# Side-chain changes in a minibinder against a CheW-like domain-containing protein

The target is a CheW-like domain-containing protein from Cyanobacteriota.

Target sequence: MDYFIVELNNDQKIAIPLDKVQEVMSISYNDICPIPGVKESLLGIVSQRGNLLWLLDLSRLLYNFRLLNNSYSSSTILVTKLEENYIGLVVKKLGEIKDLVLDNSFDVSQQNAINSHNNFCVNTKNSIAIIDLIQIENYLK

Starting binder sequence: RREPRTPNELVELAVETFRERNPDAPELFEERARGMRAAARELKEEYGDLEFDADSEEARRLREEYRRLVIEQVFNRR

Predicted structure:
């Protein structure tokens, strides 16, 4: 299955299912409308073609690091389809598209070493974890 | 000006910020503003004027409910 490989803060890499990525966009930090008091990983909302799109900082969610030390430049967003909704996944930069092979659970210890918050990821044989979009949607509820 | 805030004050700050950054999306904005204000009224009925950052178990429940209600109001559904 094909995946978008993306880079998060501190050069961490993660894979996002390509068939769920509807659009890649770049926005300025000034376009993000913060909503006070929400979850720390939710940067806010942006306007997209007459709709509102929540932005989720994957570095903050997965590794408790803020992606944007220099938040006043542009950011890369993968508009991603969830079961019932859409989410903008904010990443540091795009990598390549790769065909990854899932690991049938013999790498549980490696998965834990790759991510401190493995509830949101599924392991692969390529040492790159895949975002679990079902868990992402449950986190947003 | 004030540091501690009620949910209503937080919602009005969010509405103000959104209008400033999205002057060209009035219908979508007004629908979401109505939803967020309704959420703030619901919280005021349940919690009174309890401040968002207060150090109590009741305030912790308020913060959790605020997050759930506000995210729901602006969550994009296609």
């Amino acid at each position: 299955m094909d995946y978008f490989i993306v880079e998060l803060n501190n050069d961490q890499k993660i894979a996002i299912p390509l068939d769920k990525v509807q659009e890649v966009m770049s926005i300025s930090y000034n376009d993000i409308c913060p909503i006070p008091g929400v979850k720390e990983s939710l940067l806010g909302i942006v306007s997209q073609r007459g709709n509102l799109l929540w932005l989720l900082d994957l570095s903050r969610l997965l590794y408790n690091f803020r992606l944007l030390n220099n938040s006043y430049s542009s950011s890369t967003i993968l508009v991603t389809k969830l079961e019932e909704n859409y989410i903008g996944l904010v990443v540091k930069k795009l990598g390549e598209i790769k065909d990854l092979v899932l690991d049938n659970s013999f790498d549980v210890s490696q998965q834990n070493a790759i991510n401190s918050h493995n509830n949101f990821c599924v392991n692969t044989k390529n040492s790159i974890a895949i975002i679990d979009l079902i868990q992402i949607e449950n986190y947003l509820k | 000006r004030r540091e501690p805030r009620t949910p209503n004050e937080l919602v009005e700050l969010a509405v103000e910020t959104f209008r400033e950054r999205n002057p060209d999306a009035p219908e979508l904005f007004e629908e979401r503003a109505r939803g967020m204000r309704a959420a703030a009224r619901e919280l005021k009925e349940e919690y009174g004027d309890l401040e968002f950052d207060a150090d109590s178990e009741e305030a912790r429940r308020l913060r959790e409910e605020y997050r759930r209600l506000v995210i729901e109001q602006v969550f994009n559904r296609r």

All structures and binding outcomes here are computed, not measured.

## Round 1: Arg78Met

For Arg78Met, predicted binding to the target is higher. Arg78, at the tip of the binder's C-terminal tail, has no stable contact, whereas methionine rests against target Tyr86. Its flexible, nonpolar side chain may suit that aromatic ring. Met78 enters the baseline.

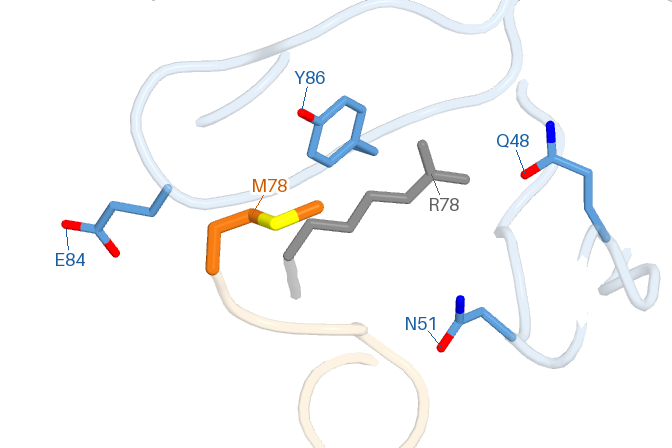
Arg78Met, with the old side chain gray, the new one orange, and target Gln48, Asn51, Glu84 and Tyr86 blue. Dashes in these pictures mark polar contacts in a single prediction; the discussion ignores those that don't recur across predictions.

## Round 2: Phe75Arg

According to the structural model, Phe75Arg greatly decreases binding. Phe75, on binder helix 3, lies against target Trp54, Asn85 and Leu140; with arginine, the binder cannot be placed reliably. This largely hydrophobic patch probably accommodates a charge poorly. The baseline keeps Phe75.

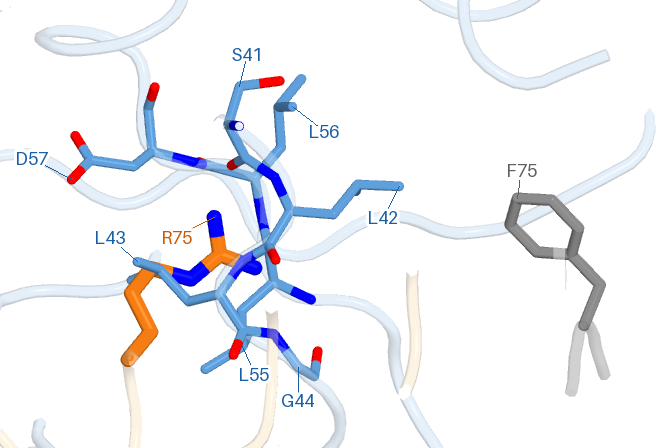
Phe75Arg overlaid on the baseline pose, near target Leu42, Leu55 and Asp57.

## Round 3: Leu10Phe

When introduced into this binder, Leu10Phe is predicted to impair binding severely. Leu10, on helix 1, touches target Pro36, and phenylalanine reaches Gly37 as well. The contacts alone do not explain the drop, though the ring may be too bulky beside this target loop. Leu10 stays.

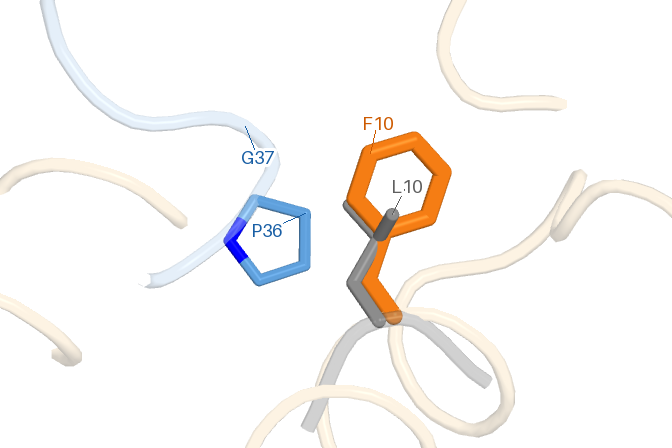
Leu10Phe beside target Pro36 and Gly37.

## Round 4: Tyr66Lys

Bottom line on Tyr66Lys: much poorer predicted binding. Tyr66, on binder helix 3, hydrogen-bonds to the backbone of target Pro36 and leans on Gly37. The lysine variant has no dependable docked structure. Lysine can donate a hydrogen bond, but presumably cannot replace a rigid ring that both positions the donor and covers the loop. Tyr66 is retained.

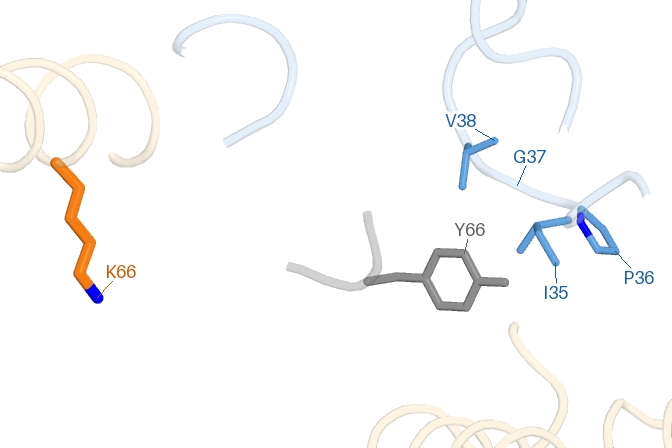
Tyr66Lys overlaid on the baseline pose, with target Ile35 through Val38.

## Round 5: Arg21Ser

Here Arg21Ser is examined, and modelled binding is sharply diminished. Arg21, on binder helix 1, hydrogen-bonds to the backbone of target Ile32. With serine, the binder's placement becomes uncertain, perhaps because so small a side chain offers neither reach nor much nonpolar surface. The baseline stands.

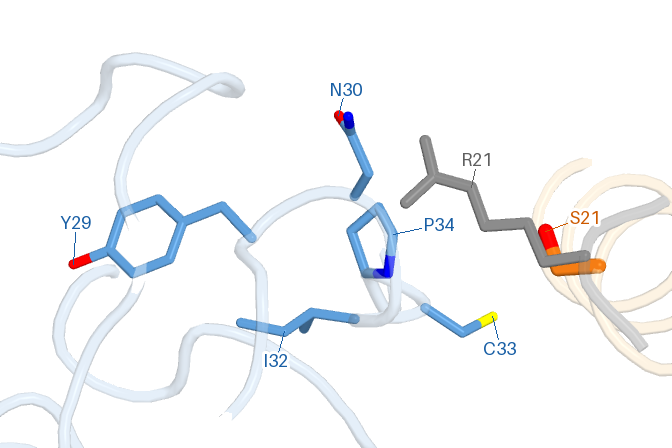
Arg21Ser overlaid on the baseline pose, near target Asn30, Ile32 and Cys33.

## Round 6: Arg32Phe

For Arg32Phe, computed binding is higher. On binder helix 2, arginine meets only target Leu52, while phenylalanine also engages Ile35 and Ile45. An uncharged ring plausibly fits this aliphatic cluster better.

Elsewhere, binder Val70 gains contact with target Trp54, binder Leu13 loses target Pro36, and binder Phe29 loses target Ile45 and Leu52. Phe32 joins Met78 in the baseline.

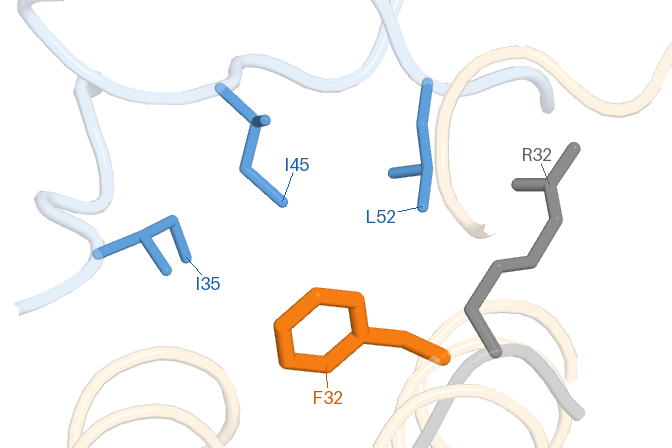
Arg32Phe with target Ile35, Ile45 and Leu52.

## Round 7: Leu10Trp

According to the structural model, Leu10Trp strongly decreases binding. Like phenylalanine, tryptophan keeps leucine's contact with target Pro36 and adds Gly37. Both aromatics fare badly despite touching more of the loop, which suggests limited room at this helix 1 position. Leu10 remains.

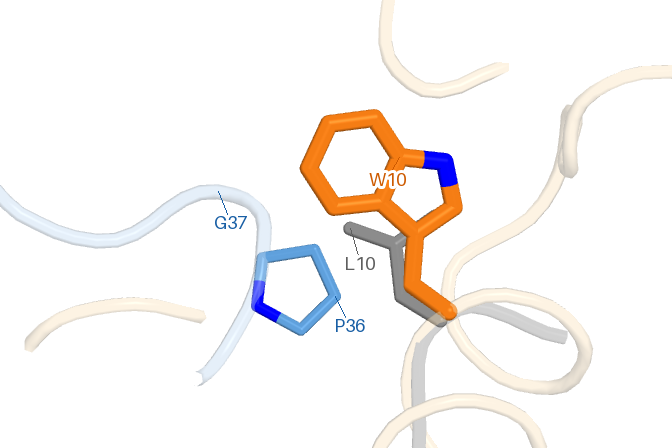
Leu10Trp beside target Pro36 and Gly37.

## Round 8: Met78Arg

When introduced into the baseline, Met78Arg has essentially no effect on predicted binding. Met78 now only grazes target Asn51, while the restored arginine hydrogen-bonds to target Gln48 and lies against Tyr86. The tail's contacts vary between models, so methionine's earlier advantage may depend on context. Met78 is kept.

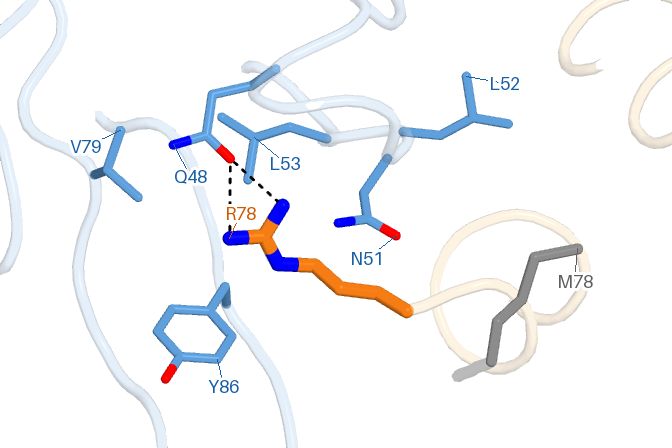
Met78Arg with the baseline binder overlaid on the new pose, near target Gln48, Asn51 and Tyr86.

## Round 9: Ala14Val

Bottom line on Ala14Val: poorer modelled binding. Ala14, on binder helix 1, sits against target Ile35, and valine extends to Pro36 too. Binder Arg21 and Val70 pick up target Asn30 and Val38, respectively, but binder Phe32 loses target Ile35. The branched side chain may crowd a snug spot, and it is less suited to a helix. Ala14 stays.

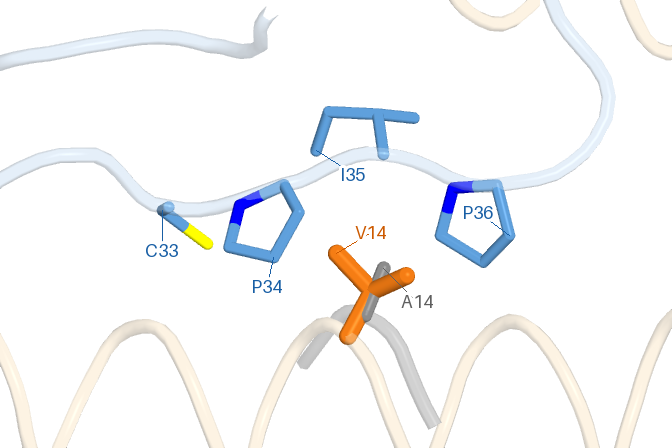
Ala14Val with target Cys33 through Pro36.

## Round 10: Ala14Ile

Here Ala14Ile is examined, and predicted binding is diminished. Isoleucine likewise adds target Pro36 to alanine's contact with Ile35, and binder Phe32 again parts from target Ile35. The repetition supports the inference that branched bulk fits poorly here. The change is dropped.

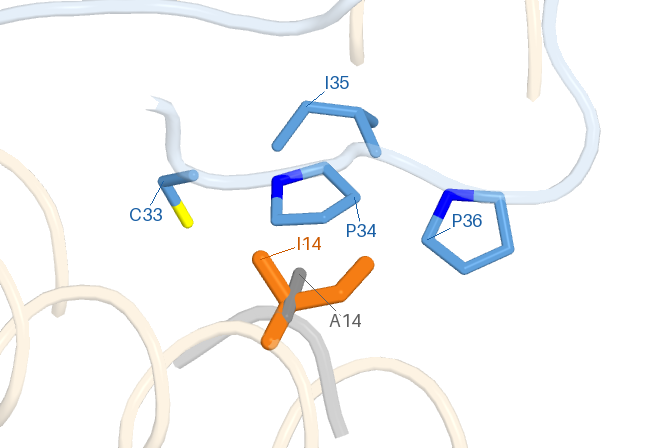
Ala14Ile with target Cys33 through Pro36.

## Round 11: Leu28Arg and Phe75Thr

For Leu28Arg with Phe75Thr, expected binding is far lower. Leu28, on binder helix 2, touches target Ser47, Gly50, Asn51 and Leu52, while binder Phe75 covers the patch around target Trp54. Neither replacement holds a lasting contact.

The binder shifts, separating its Phe18 from target Ile45 and its Phe52 from target Gly37, and breaking the hydrogen bond from its Tyr66 to target Pro36. Losing the Phe75 ring is a plausible cause given round 2, but neither change is tested alone. Both are discarded.

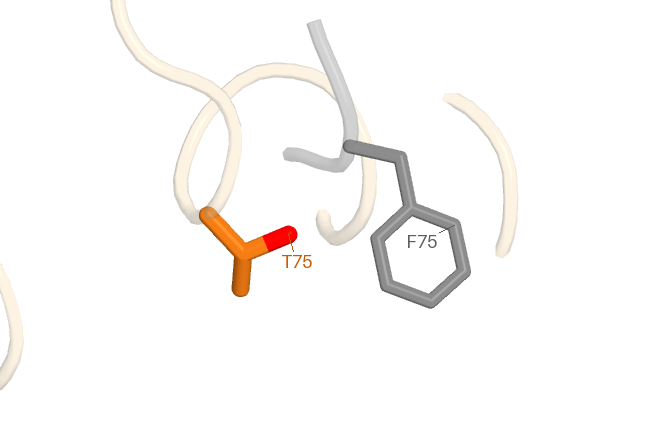
Phe75Thr with the baseline binder overlaid on the new pose and no target residue near enough to draw.

## Round 12: Leu28Gln and Ile71Leu

According to the structural model, Leu28Gln with Ile71Leu leaves binding about the same. Gln28 still touches target Leu52 and hydrogen-bonds to Ser47 and the Gly50 backbone. On binder helix 3, Leu71 retains the packing and backbone hydrogen bond with target Trp54 but gives up Lys39 and Leu42.

Binder Val74 gains target Leu53, and binder Phe32 loses target Ile35. The new polar bonds may offset lost packing. Neither change is carried forward.

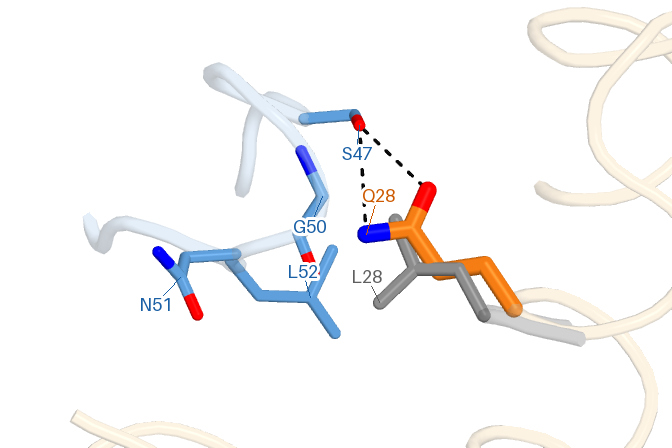
Leu28Gln with target Ser47, Gly50, Asn51 and Leu52.

## Round 13: Arg21Lys

When introduced into this binder, Arg21Lys has little effect on computed binding. Lysine hydrogen-bonds to the target backbone at Asn30 instead of Ile32, and lies along Ile32 and Cys33. Binder Arg67 loses touch with target Val38. Unlike serine, lysine has a long carbon chain, which may let it substitute. The baseline is unchanged.

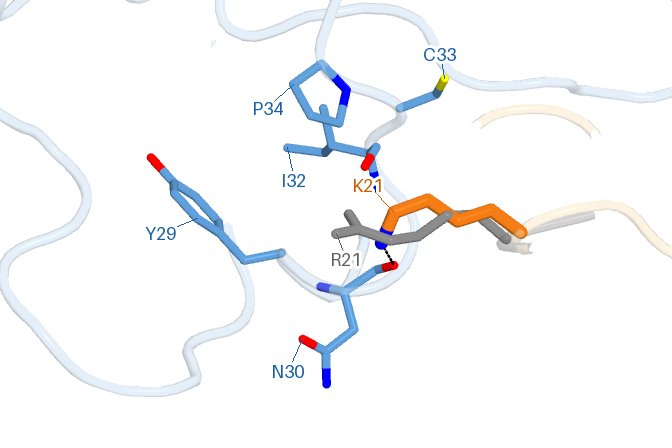
Arg21Lys near target Asn30, Ile32 and Cys33.

## Round 14: Val74Ile

Bottom line on Val74Ile: predicted binding essentially unaffected. Val74, on binder helix 3, nestles among target Ile45, Leu52 and Trp54, and isoleucine additionally reaches Ile35. Valine apparently covers this hydrophobic surface well enough already, and it stays.

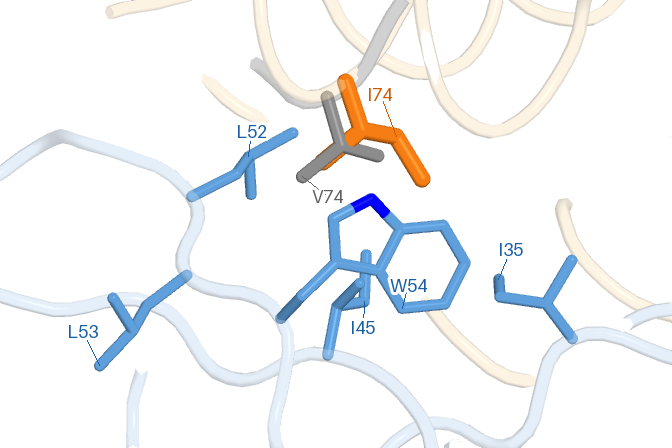
Val74Ile with target Ile35, Ile45, Leu52 and Trp54.

## Round 15: Phe18Met and Val74Thr

Here Phe18Met and Val74Thr are examined together, and modelled binding is largely unaffected. On binder helix 1, Met18 keeps target Cys33 and Ile45 but loses Leu52. Binder Thr74 trades valine's nonpolar contacts for a hydrogen bond to target Trp54.

Binder Glu31 gains target Leu52, and binder Met78 gains target Lys81 and Glu84. Meanwhile, binder Leu28 leaves target Gly50, and binder Ile71 loses its backbone hydrogen bond to target Trp54. These gains and losses may cancel. Neither change is kept.

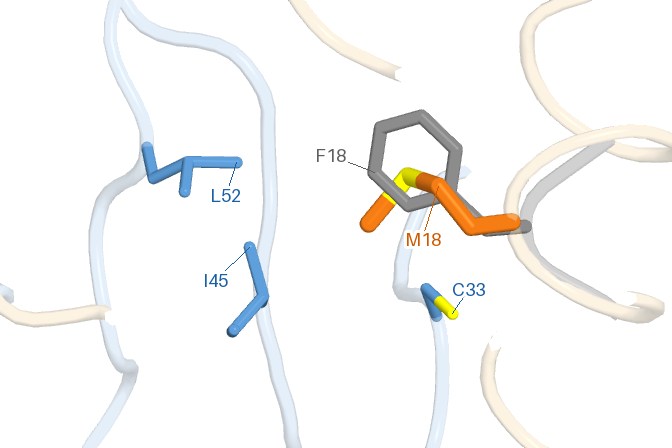
Phe18Met with target Cys33, Ile45 and Leu52.

## Round 16: Arg21Val and Arg77Ile

For Arg21Val with Arg77Ile, predicted binding is higher. Val21 gives up the hydrogen bond to target Ile32 and rests against Asp31. In the binder's tail, Ile77 reaches target Leu52, where arginine has no consistent partner. Binder Leu28 loses target Asn51.

Added nonpolar contact may explain the gain, although neither change can be credited alone. A hydrogen bond from position 21 appears dispensable in this setting. Both changes enter the baseline.

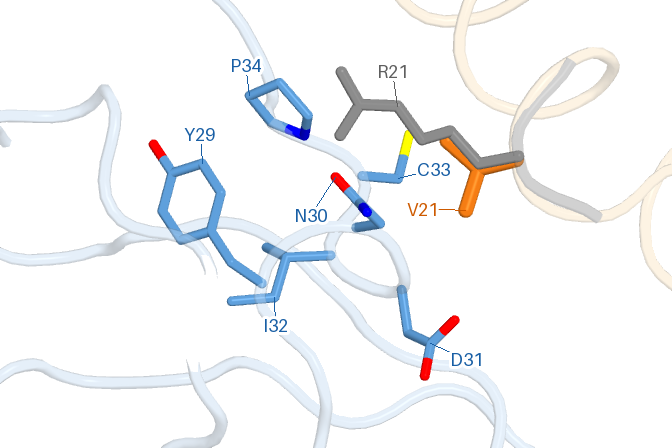
Arg21Val near target Asn30, Asp31, Ile32 and Cys33.

## The final design

The best design overall carries Arg21Val, Arg32Phe, Arg77Ile and Arg78Met. It is predicted to bind far better than the start, with a confidently modelled interface.

Final sequence: RREPRTPNELVELAVETFREVNPDAPELFEEFARGMRAAARELKEEYGDLEFDADSEEARRLREEYRRLVIEQVFNIM

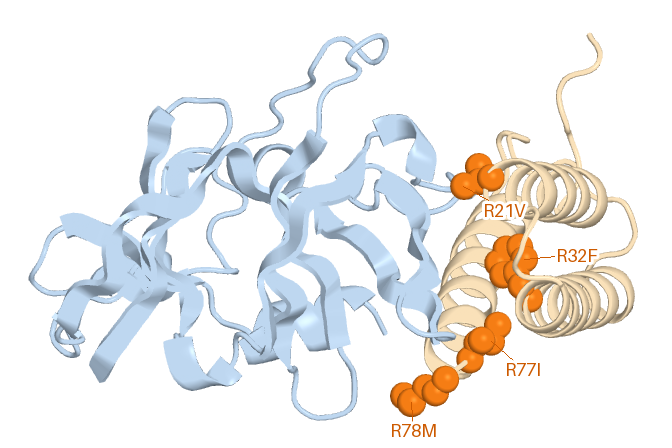
The final complex, with the target pale blue, the binder pale orange, and side chains that differ from the start as orange spheres.

## What this target wants from a binder

The predictions favor hydrophobic coverage of target Ile35, Ile45, Leu52 and Trp54. Binder Phe18, Phe32, Val70, Ile71, Val74, Phe75 and Ile77 supply it, with the clearest evidence for phenylalanine at 32 and 75. Along the target's Pro36–Gly37 loop, the models place backbone hydrogen bonds from binder Tyr66 and Arg67, and favor leucine at binder position 10 and a small alanine at 14.

Other binder positions allow more latitude. Position 21 accepts arginine or lysine, and valine alongside Ile77. Position 74 accepts isoleucine, and 78 takes methionine or arginine. Gln28 and Thr74, which find hydrogen-bond partners, are tolerated within the pairs tested.

The predictions argue against aromatics at binder position 10, branched residues at 14, serine at 21, lysine at 66, arginine at 75, and Arg28 paired with Thr75. They favor side chains matched to the local size and chemistry over those that merely touch more of the target.